# Substitutions in a minibinder against a PadR family regulator

The target was a PadR family transcriptional regulator from Actinophytocola sp.

Target sequence: METSQLLKGVLDLAVLAVLRDEDGYGYDVLRRLRQAGLEEVGDASVYGTLRRLFNAGALTSYVVPSEEGPHRKYYGLNDTGRQRLAESGKTWRAFADTMDSLLGAAA

Starting minibinder: GLTPSEKRRIVYESKKLSREAMEKGISESELYKLYKKVKKENKGKFTEETADKYFEAVRKLIERR

Modelled complex:
Amino acid sequence: METSQLLKGVLDLAVLAVLRDEDGYGYDVLRRLRQAGLEEVGDASVYGTLRRLFNAGALTSYVVPSEEGPHRKYYGLNDTGRQRLAESGKTWRAFADTMDSLLGAAA
Amino acid sequence: GLTPSEKRRIVYESKKLSREAMEKGISESELYKLYKKVKKENKGKFTEETADKYFEAVRKLIERR
Repeated sequence: METSQLLKGVLDLAVLAVLRDEDGYGYDVLRRLRQAGLEEVGDASVYGTLRRLFNAGALTSYVVPSEEGPHRKYYGLNDTGRQRLAESGKTWRAFADTMDSLLGAAA
Repeated sequence: GLTPSEKRRIVYESKKLSREAMEKGISESELYKLYKKVKKENKGKFTEETADKYFEAVRKLIERR
């Protein structure tokens, strides 16, 4: 099973986790996801996720002057986003623990 | 180009002023239009001076609101 198939279920969580560490613009978020090992994540998926989370009220955004081309739209977590990350993180942890139990018996 | 320290300052100021603008009812769209105007008036070039001119323009907008 490809990592990209696993990611389809948890992309919101991954993007929230990246933004918890540091605010970022779309390409920066994509780069950080790939550097974390999610190498098959695509531009459209990340930009769509950012838009969805912003529209759901989980993100703030702001304009930052840029050395090159258009200015950049940075995103950060607001309190709702931090709460969503915490809640989704707990759900993921419980799921991962269950999967580890089912899979992990070198017993 | 800009040093890492100058880039960090620009991001920090942008975030701070955006928050203050939002508290005054200034939309992201208004800030975007203001940035485009300031950049055009500076021959489309981005420098720390251009960023500071943008920040000053935002501060004046906040003051008028």

Every structure and binding outcome here came from prediction, and none was measured.

## Trial 1: Y54->E

With Y54->E, in the binder's third helix, the design was expected to bind about as well as the start, which remained the running best. The tyrosine had rested against P65 in a target loop, whereas glutamate only grazed it. Meanwhile, binder Y32 picked up target V63 and binder K39 picked up target H71, which may have offset the loss.

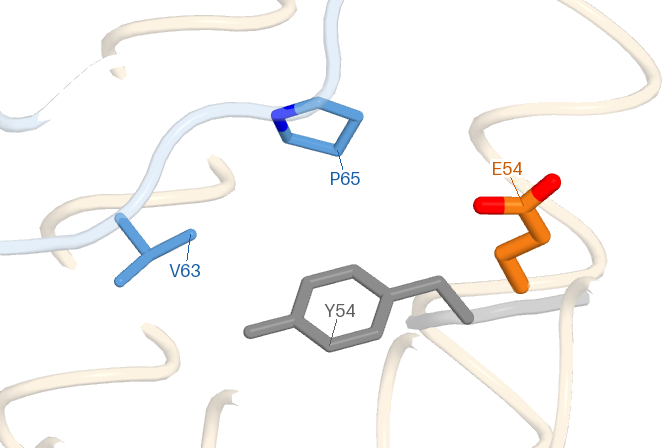
Y54->E is shown near target V63 and P65, with the old side chain in gray, the new one in orange and target residues in blue. Throughout, dashed lines are the polar contacts of just the one model drawn; the text goes by what most predictions agree on, which may be fewer bonds.

## Trial 2: K15->W

The substitution K15->W, in the first helix, gave a weaker predicted binder and was dropped. Lysine had done two jobs, forming a salt bridge with target D23 and lying against target Y62. Tryptophan is bulky and has no charge to offer an aspartate, a plausible reason why the variant could not be placed reliably on the target.

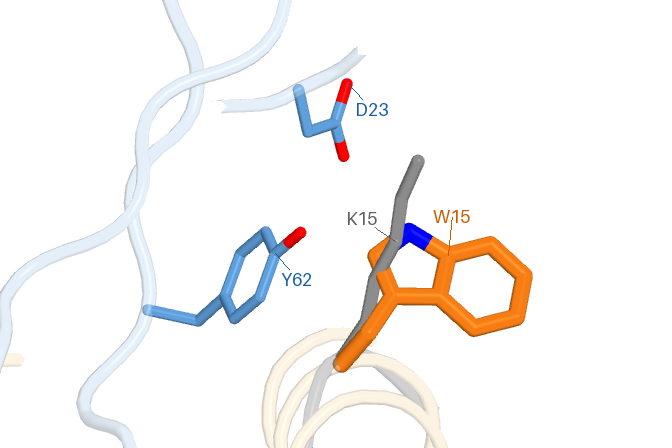
K15->W is shown with target D23 and Y62.

## Trial 3: G1->A

G1->A left the expected binding essentially unchanged, and the running best stood. Both residues merely brushed target E67, so an extra methyl group at the binder's tip apparently had little to act on.

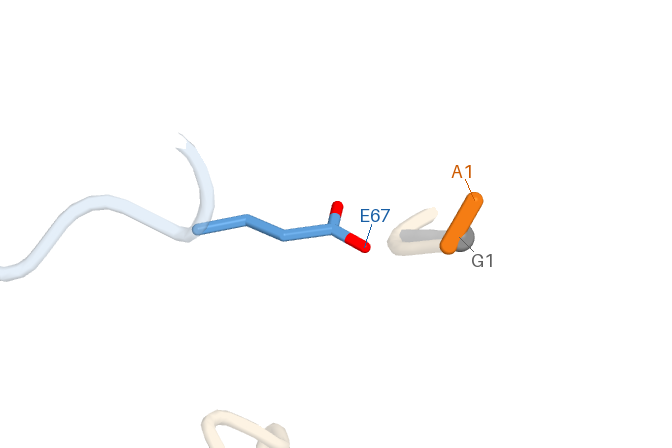
G1->A is shown beside target E67.

## Trial 4: F46->L

The design carrying F46->L was expected to be a stronger binder and became the running best. From a binder loop, leucine covered the same target residues as phenylalanine had: P65, S66 and E67. Binder K39 also gained a hydrogen bond to the backbone of target S66. Perhaps the smaller, still hydrophobic side chain let the target loop settle more snugly.

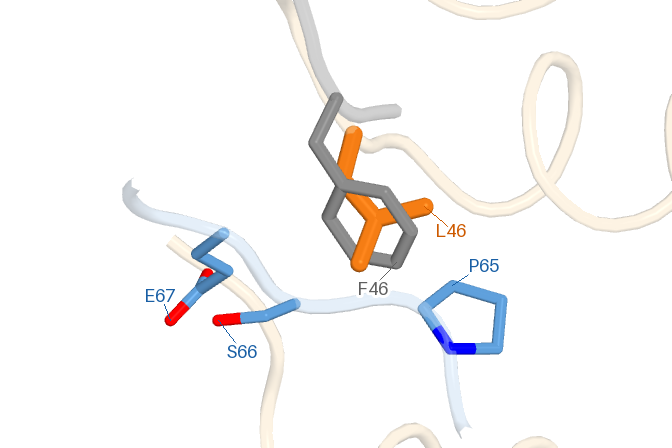
F46->L is shown against target P65, S66 and E67.

## Trial 5: K15->I and Y35->F

Together, K15->I and Y35->F made for a far weaker predicted binder, and neither was kept. No dependable binding arrangement emerged. Isoleucine could not replace the lysine's salt bridge to target D23. In the second helix, Y35 had contacted target P65 and H71 and hydrogen-bonded to the backbone of target S66, presumably through the hydroxyl that phenylalanine lacks. Either loss could have mattered.

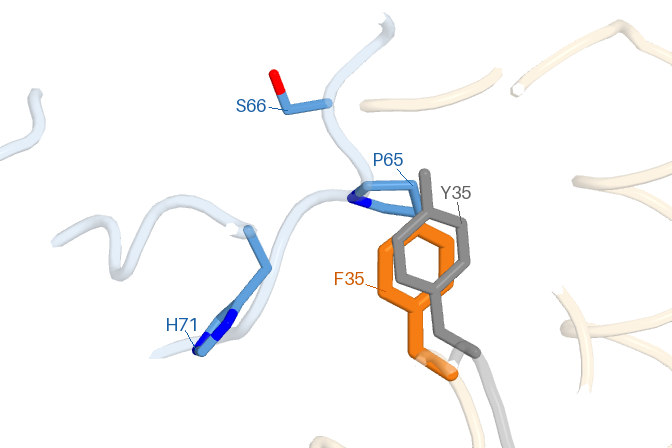
Y35->F is shown with target P65, S66 and H71.

## Trial 6: K15->R

K15->R was expected to weaken binding, so lysine stayed. Arginine preserved both the salt bridge with target D23 and the contact with target Y62, which left the result unexplained by contacts. Its broader, flatter charged group may have fitted less comfortably.

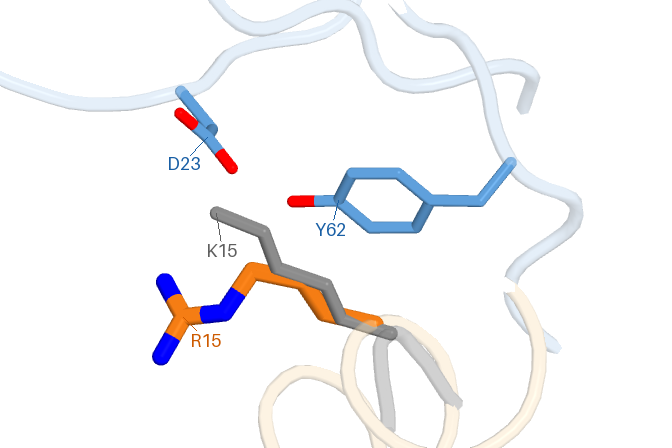
K15->R is shown with target D23 and Y62.

## Trial 7: M22->Q and E28->T

Combining M22->Q with E28->T produced a stronger predicted binder, and both entered the running best. Position 22, in the first helix, made no lasting target contact before or after. In the second helix, E28 had hydrogen-bonded to target S61 and formed a salt bridge with target K73; the shorter threonine sat against target V63 instead. This trial alone could not say which substitution helped.

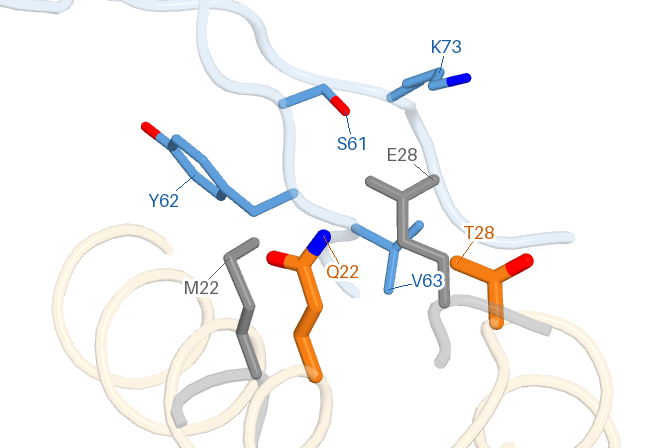
E28->T and M22->Q are shown with target S61, Y62, V63 and K73.

## Trial 8: K15->N and L31->V

A weaker binder was expected from K15->N with L31->V, and the pair was set aside. Asparagine still met target Y62 but lost the salt bridge to target D23. In the second helix, valine scarcely reached target V63, which the longer leucine had pressed against.

Binder T28 also lost V63, and binder Y35 and K39 lost their hydrogen bonds to the target S66 backbone. New contacts, from binder L2 to target E67 and binder Y35 to target V63, apparently did not compensate.

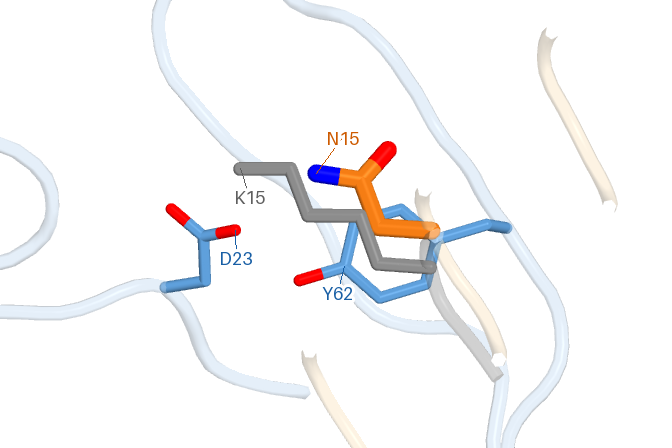
K15->N is shown with target D23 and Y62.

## Trial 9: K39->L and L46->Y

Predicted binding fell sharply with K39->L and L46->Y, leaving the running best in place. From the second helix, K39 had hydrogen-bonded to the backbone of target S66 and E67. Leucine, with no side-chain donor, made no stable contact. Tyrosine at 46 still covered target P65, S66 and E67, but the backbone hydrogen bond to E67 was gone.

The binder also shifted, with A51 reaching target P65 while V11 left target Y62, and T28 and L31 left target V63. The lost donor and the added bulk could both have contributed.

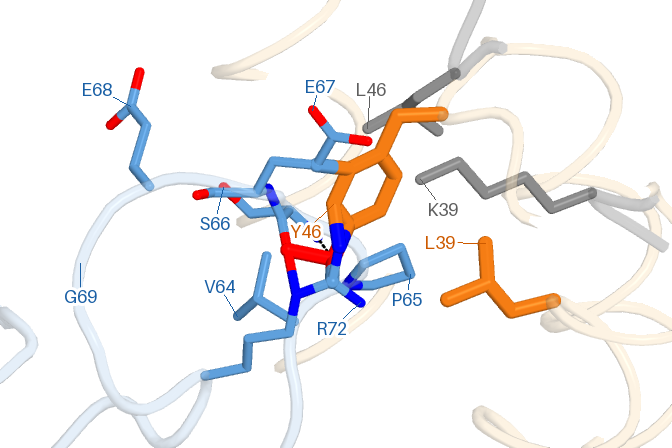
L46->Y and K39->L are shown with target V64 through G69 and R72.

## Trial 10: T28->E

The reversal T28->E was expected to bind about as well as the running best, so threonine was retained. Glutamate recovered its hydrogen bond to target S61 and salt bridge with target K73 while also touching target V63, although binder V11 lost target Y62.

Since either residue served at 28, the gain in trial 7 probably came from M22->Q. Direct contacts did not explain that benefit.

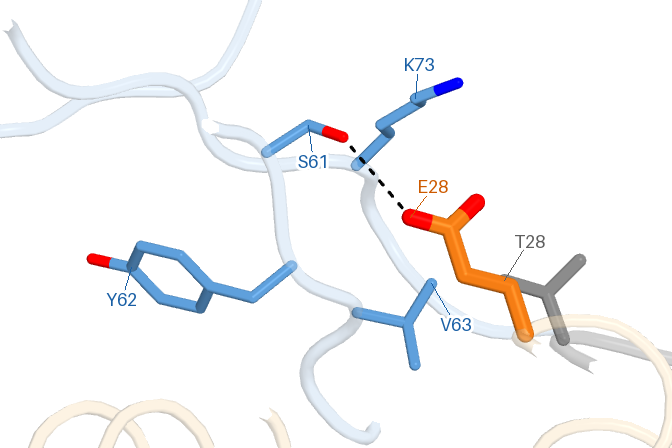
T28->E is shown with target S61, Y62, V63 and K73.

## Trial 11: K39->N

On its own, K39->N yielded a much weaker predicted binder and was discarded. Asparagine can donate hydrogen bonds, but it was probably too short to reach the backbone of target S66 and E67 as lysine had. Binder Y35 and L46 lost their hydrogen bonds to that same loop, and binder L31 left target V63, though binder L2 gained contact with target E67. Together with the leucine variant, this suggested that position 39 needed both length and a donor.

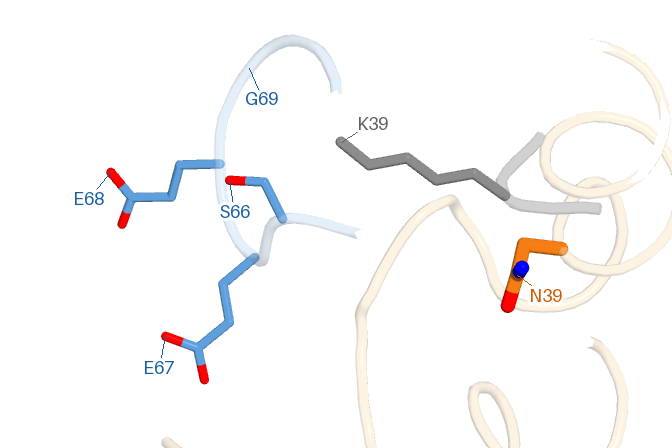
K39->N is shown with target S66, E67, E68 and G69.

## Trial 12: S14->L and K15->F

The design with S14->L and K15->F was expected to be a far weaker binder and was not carried forward. Its position on the target was uncertain. In the first helix, the small S14 had fitted against target V64, where leucine may have been crowded, while phenylalanine removed the charge that paired with target D23. The two effects could not be separated.

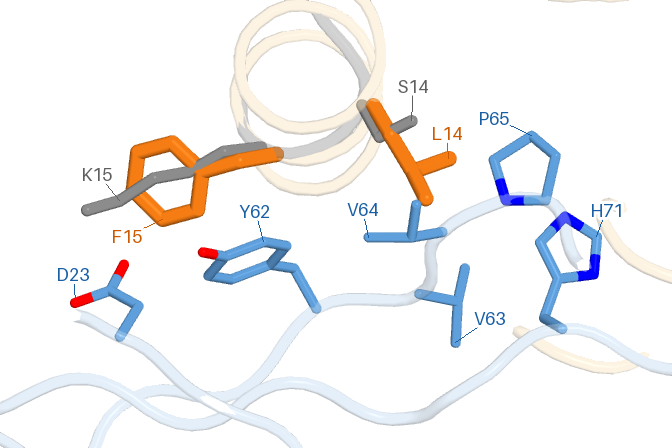
S14->L and K15->F are shown with the variant laid onto the earlier design's pose, near target D23, Y62 through P65, and H71.

## Trial 13: S14->I

S14->I also lowered the expected binding greatly, and serine stayed. Isoleucine met target Y62 and P65 instead of V64, and the binder moved. Binder I10 lost target P65, and binder V11 exchanged target Y62 and Y74 for V64. Binder Q22 and T28 found target F54 and S61, respectively. The likely lesson was that a larger, branched side chain at this close approach displaced the helix from its better contacts.

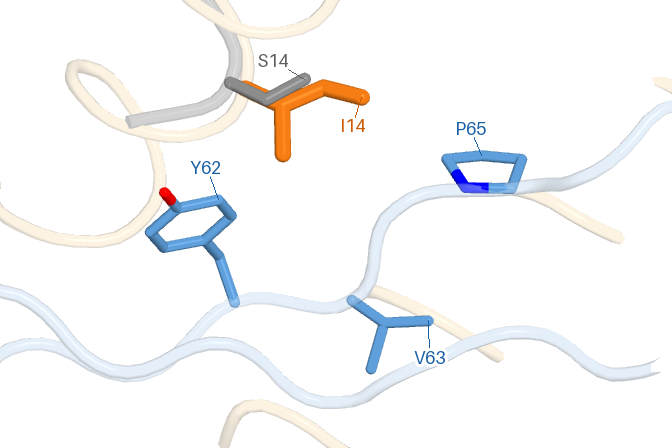
S14->I is shown with the old binder laid onto the new pose, near target Y62, V63 and P65.

## Trial 14: L31->K and L46->T

Pairing L31->K with L46->T gave a far weaker predicted binder, and the running best was unchanged. Lysine hardly reached target V63, a nonpolar residue with little to offer a charge. Threonine, smaller and more polar than leucine, lost hold of target P65, S66 and E67.

In the shifted complex, binder V11 and T28 lost their contacts with target Y62 and V63, and binder K39 lost its bond to target S66. Binder L2 and S14 gained backbone bonds with target E67 and V63, apparently too little in return. Neither substitution could be singled out.

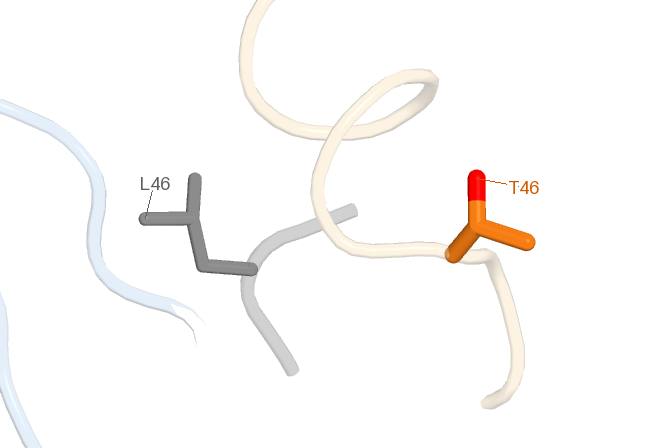
L46->T is shown with the old binder laid onto the new pose, with no target residue close enough to be drawn.

## Trial 15: K15->S

With K15->S, a much weaker binder was expected, so lysine was kept. The modelling found no convincing placement. Serine had neither the charge for target D23 nor the long chain to lie along target Y62. Small, bulky and even positively charged replacements had now all fared worse, suggesting that lysine's particular shape and charge both counted.

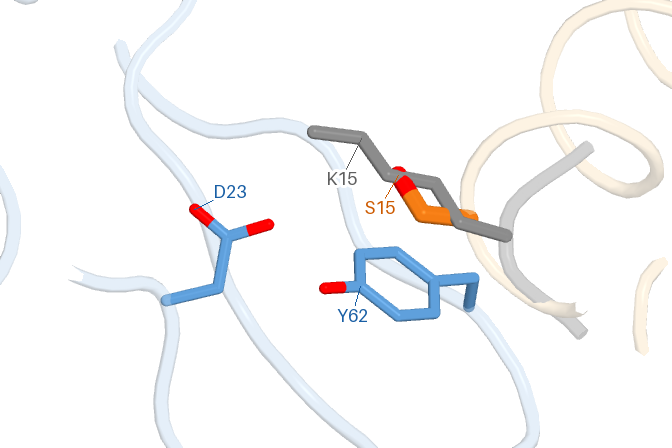
K15->S is shown with target D23 and Y62.

## Trial 16: A21->I

A21->I was expected to make a stronger binder and joined the running best. Neither residue at this first-helix position kept contact with the target. Elsewhere, binder Y32 gained contact with target G69, including a hydrogen bond to its backbone, and binder L2 gained a backbone bond to target E67. Binder L31 lost target V63, while binder K39 and L46 lost bonds to target S66 and E67, respectively.

That mixed exchange did not clearly explain the gain. Isoleucine may have acted indirectly, by adjusting how the binder's helices sat together.

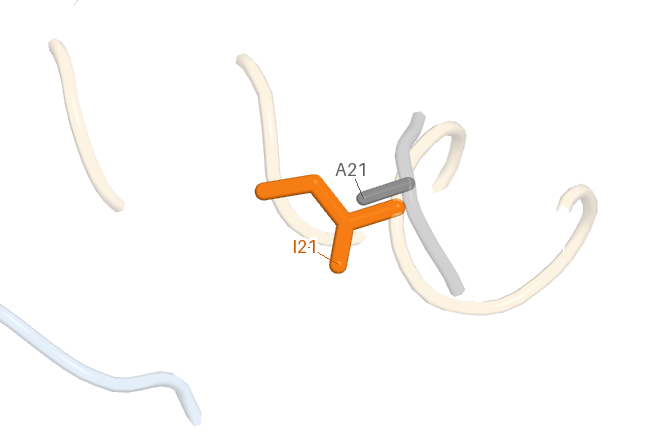
A21->I is shown, with no target residue close enough to be drawn.

## Trial 17: Y54->F

Y54->F gave a far weaker predicted binder and was not adopted. No trustworthy complex was obtained. In the running best, Y54 rested on target P65 and by now also hydrogen-bonded to target H71, which a phenylalanine side chain cannot do. Yet glutamate had been tolerated here in the starting design, so tyrosine was not always required. The position may have needed a polar group, or its role may have grown as the design changed.

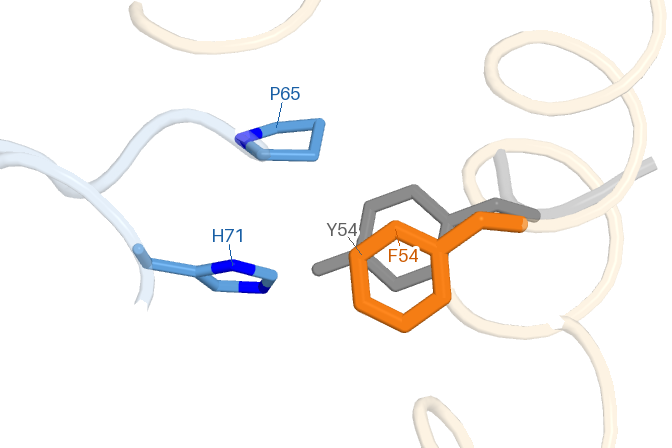
Y54->F is shown with the variant laid onto the earlier design's pose, near target P65 and H71.

## The final design

The best design overall came from trial 16 and carried A21->I, M22->Q, E28->T and F46->L. It was expected to be a far stronger binder than the start, and its interface was predicted with confidence.

Final sequence: GLTPSEKRRIVYESKKLSREIQEKGISTSELYKLYKKVKKENKGKLTEETADKYFEAVRKLIERR

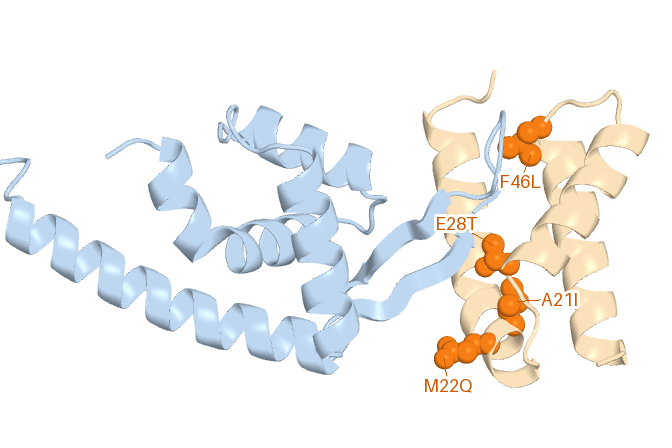
The final complex is shown with the target in pale blue, the binder in pale orange and the side chains that differ from the start as orange spheres.

## What this target wants from a binder

Along the target strand from Y62 to V64, the predictions favored lysine at binder position 15, bridging to target D23 while lying against Y62, and a small serine at 14, facing V64. Binder V11 and S18 added contacts with Y62, and V11 also reached target Y74. Position 28 accepted threonine or glutamate.

At the target loop from P65 to H71, the predictions favored a combination of nonpolar cover and hydrogen bonds. Binder I10, Y35, L46 and Y54 surrounded P65, with leucine preferred to phenylalanine at 46. Binder L2, Y32, Y35 and the long K39 bonded to the loop's backbone, and Y54 bonded to H71. Away from direct contact, isoleucine at 21 and probably glutamine at 22 helped.

The predictions argued against replacing K15, enlarging S14, shortening K39 or removing the hydroxyl of Y54. Changes to L31 and Y35, and tyrosine or threonine at 46, also looked unfavorable, though these were tried only alongside other substitutions.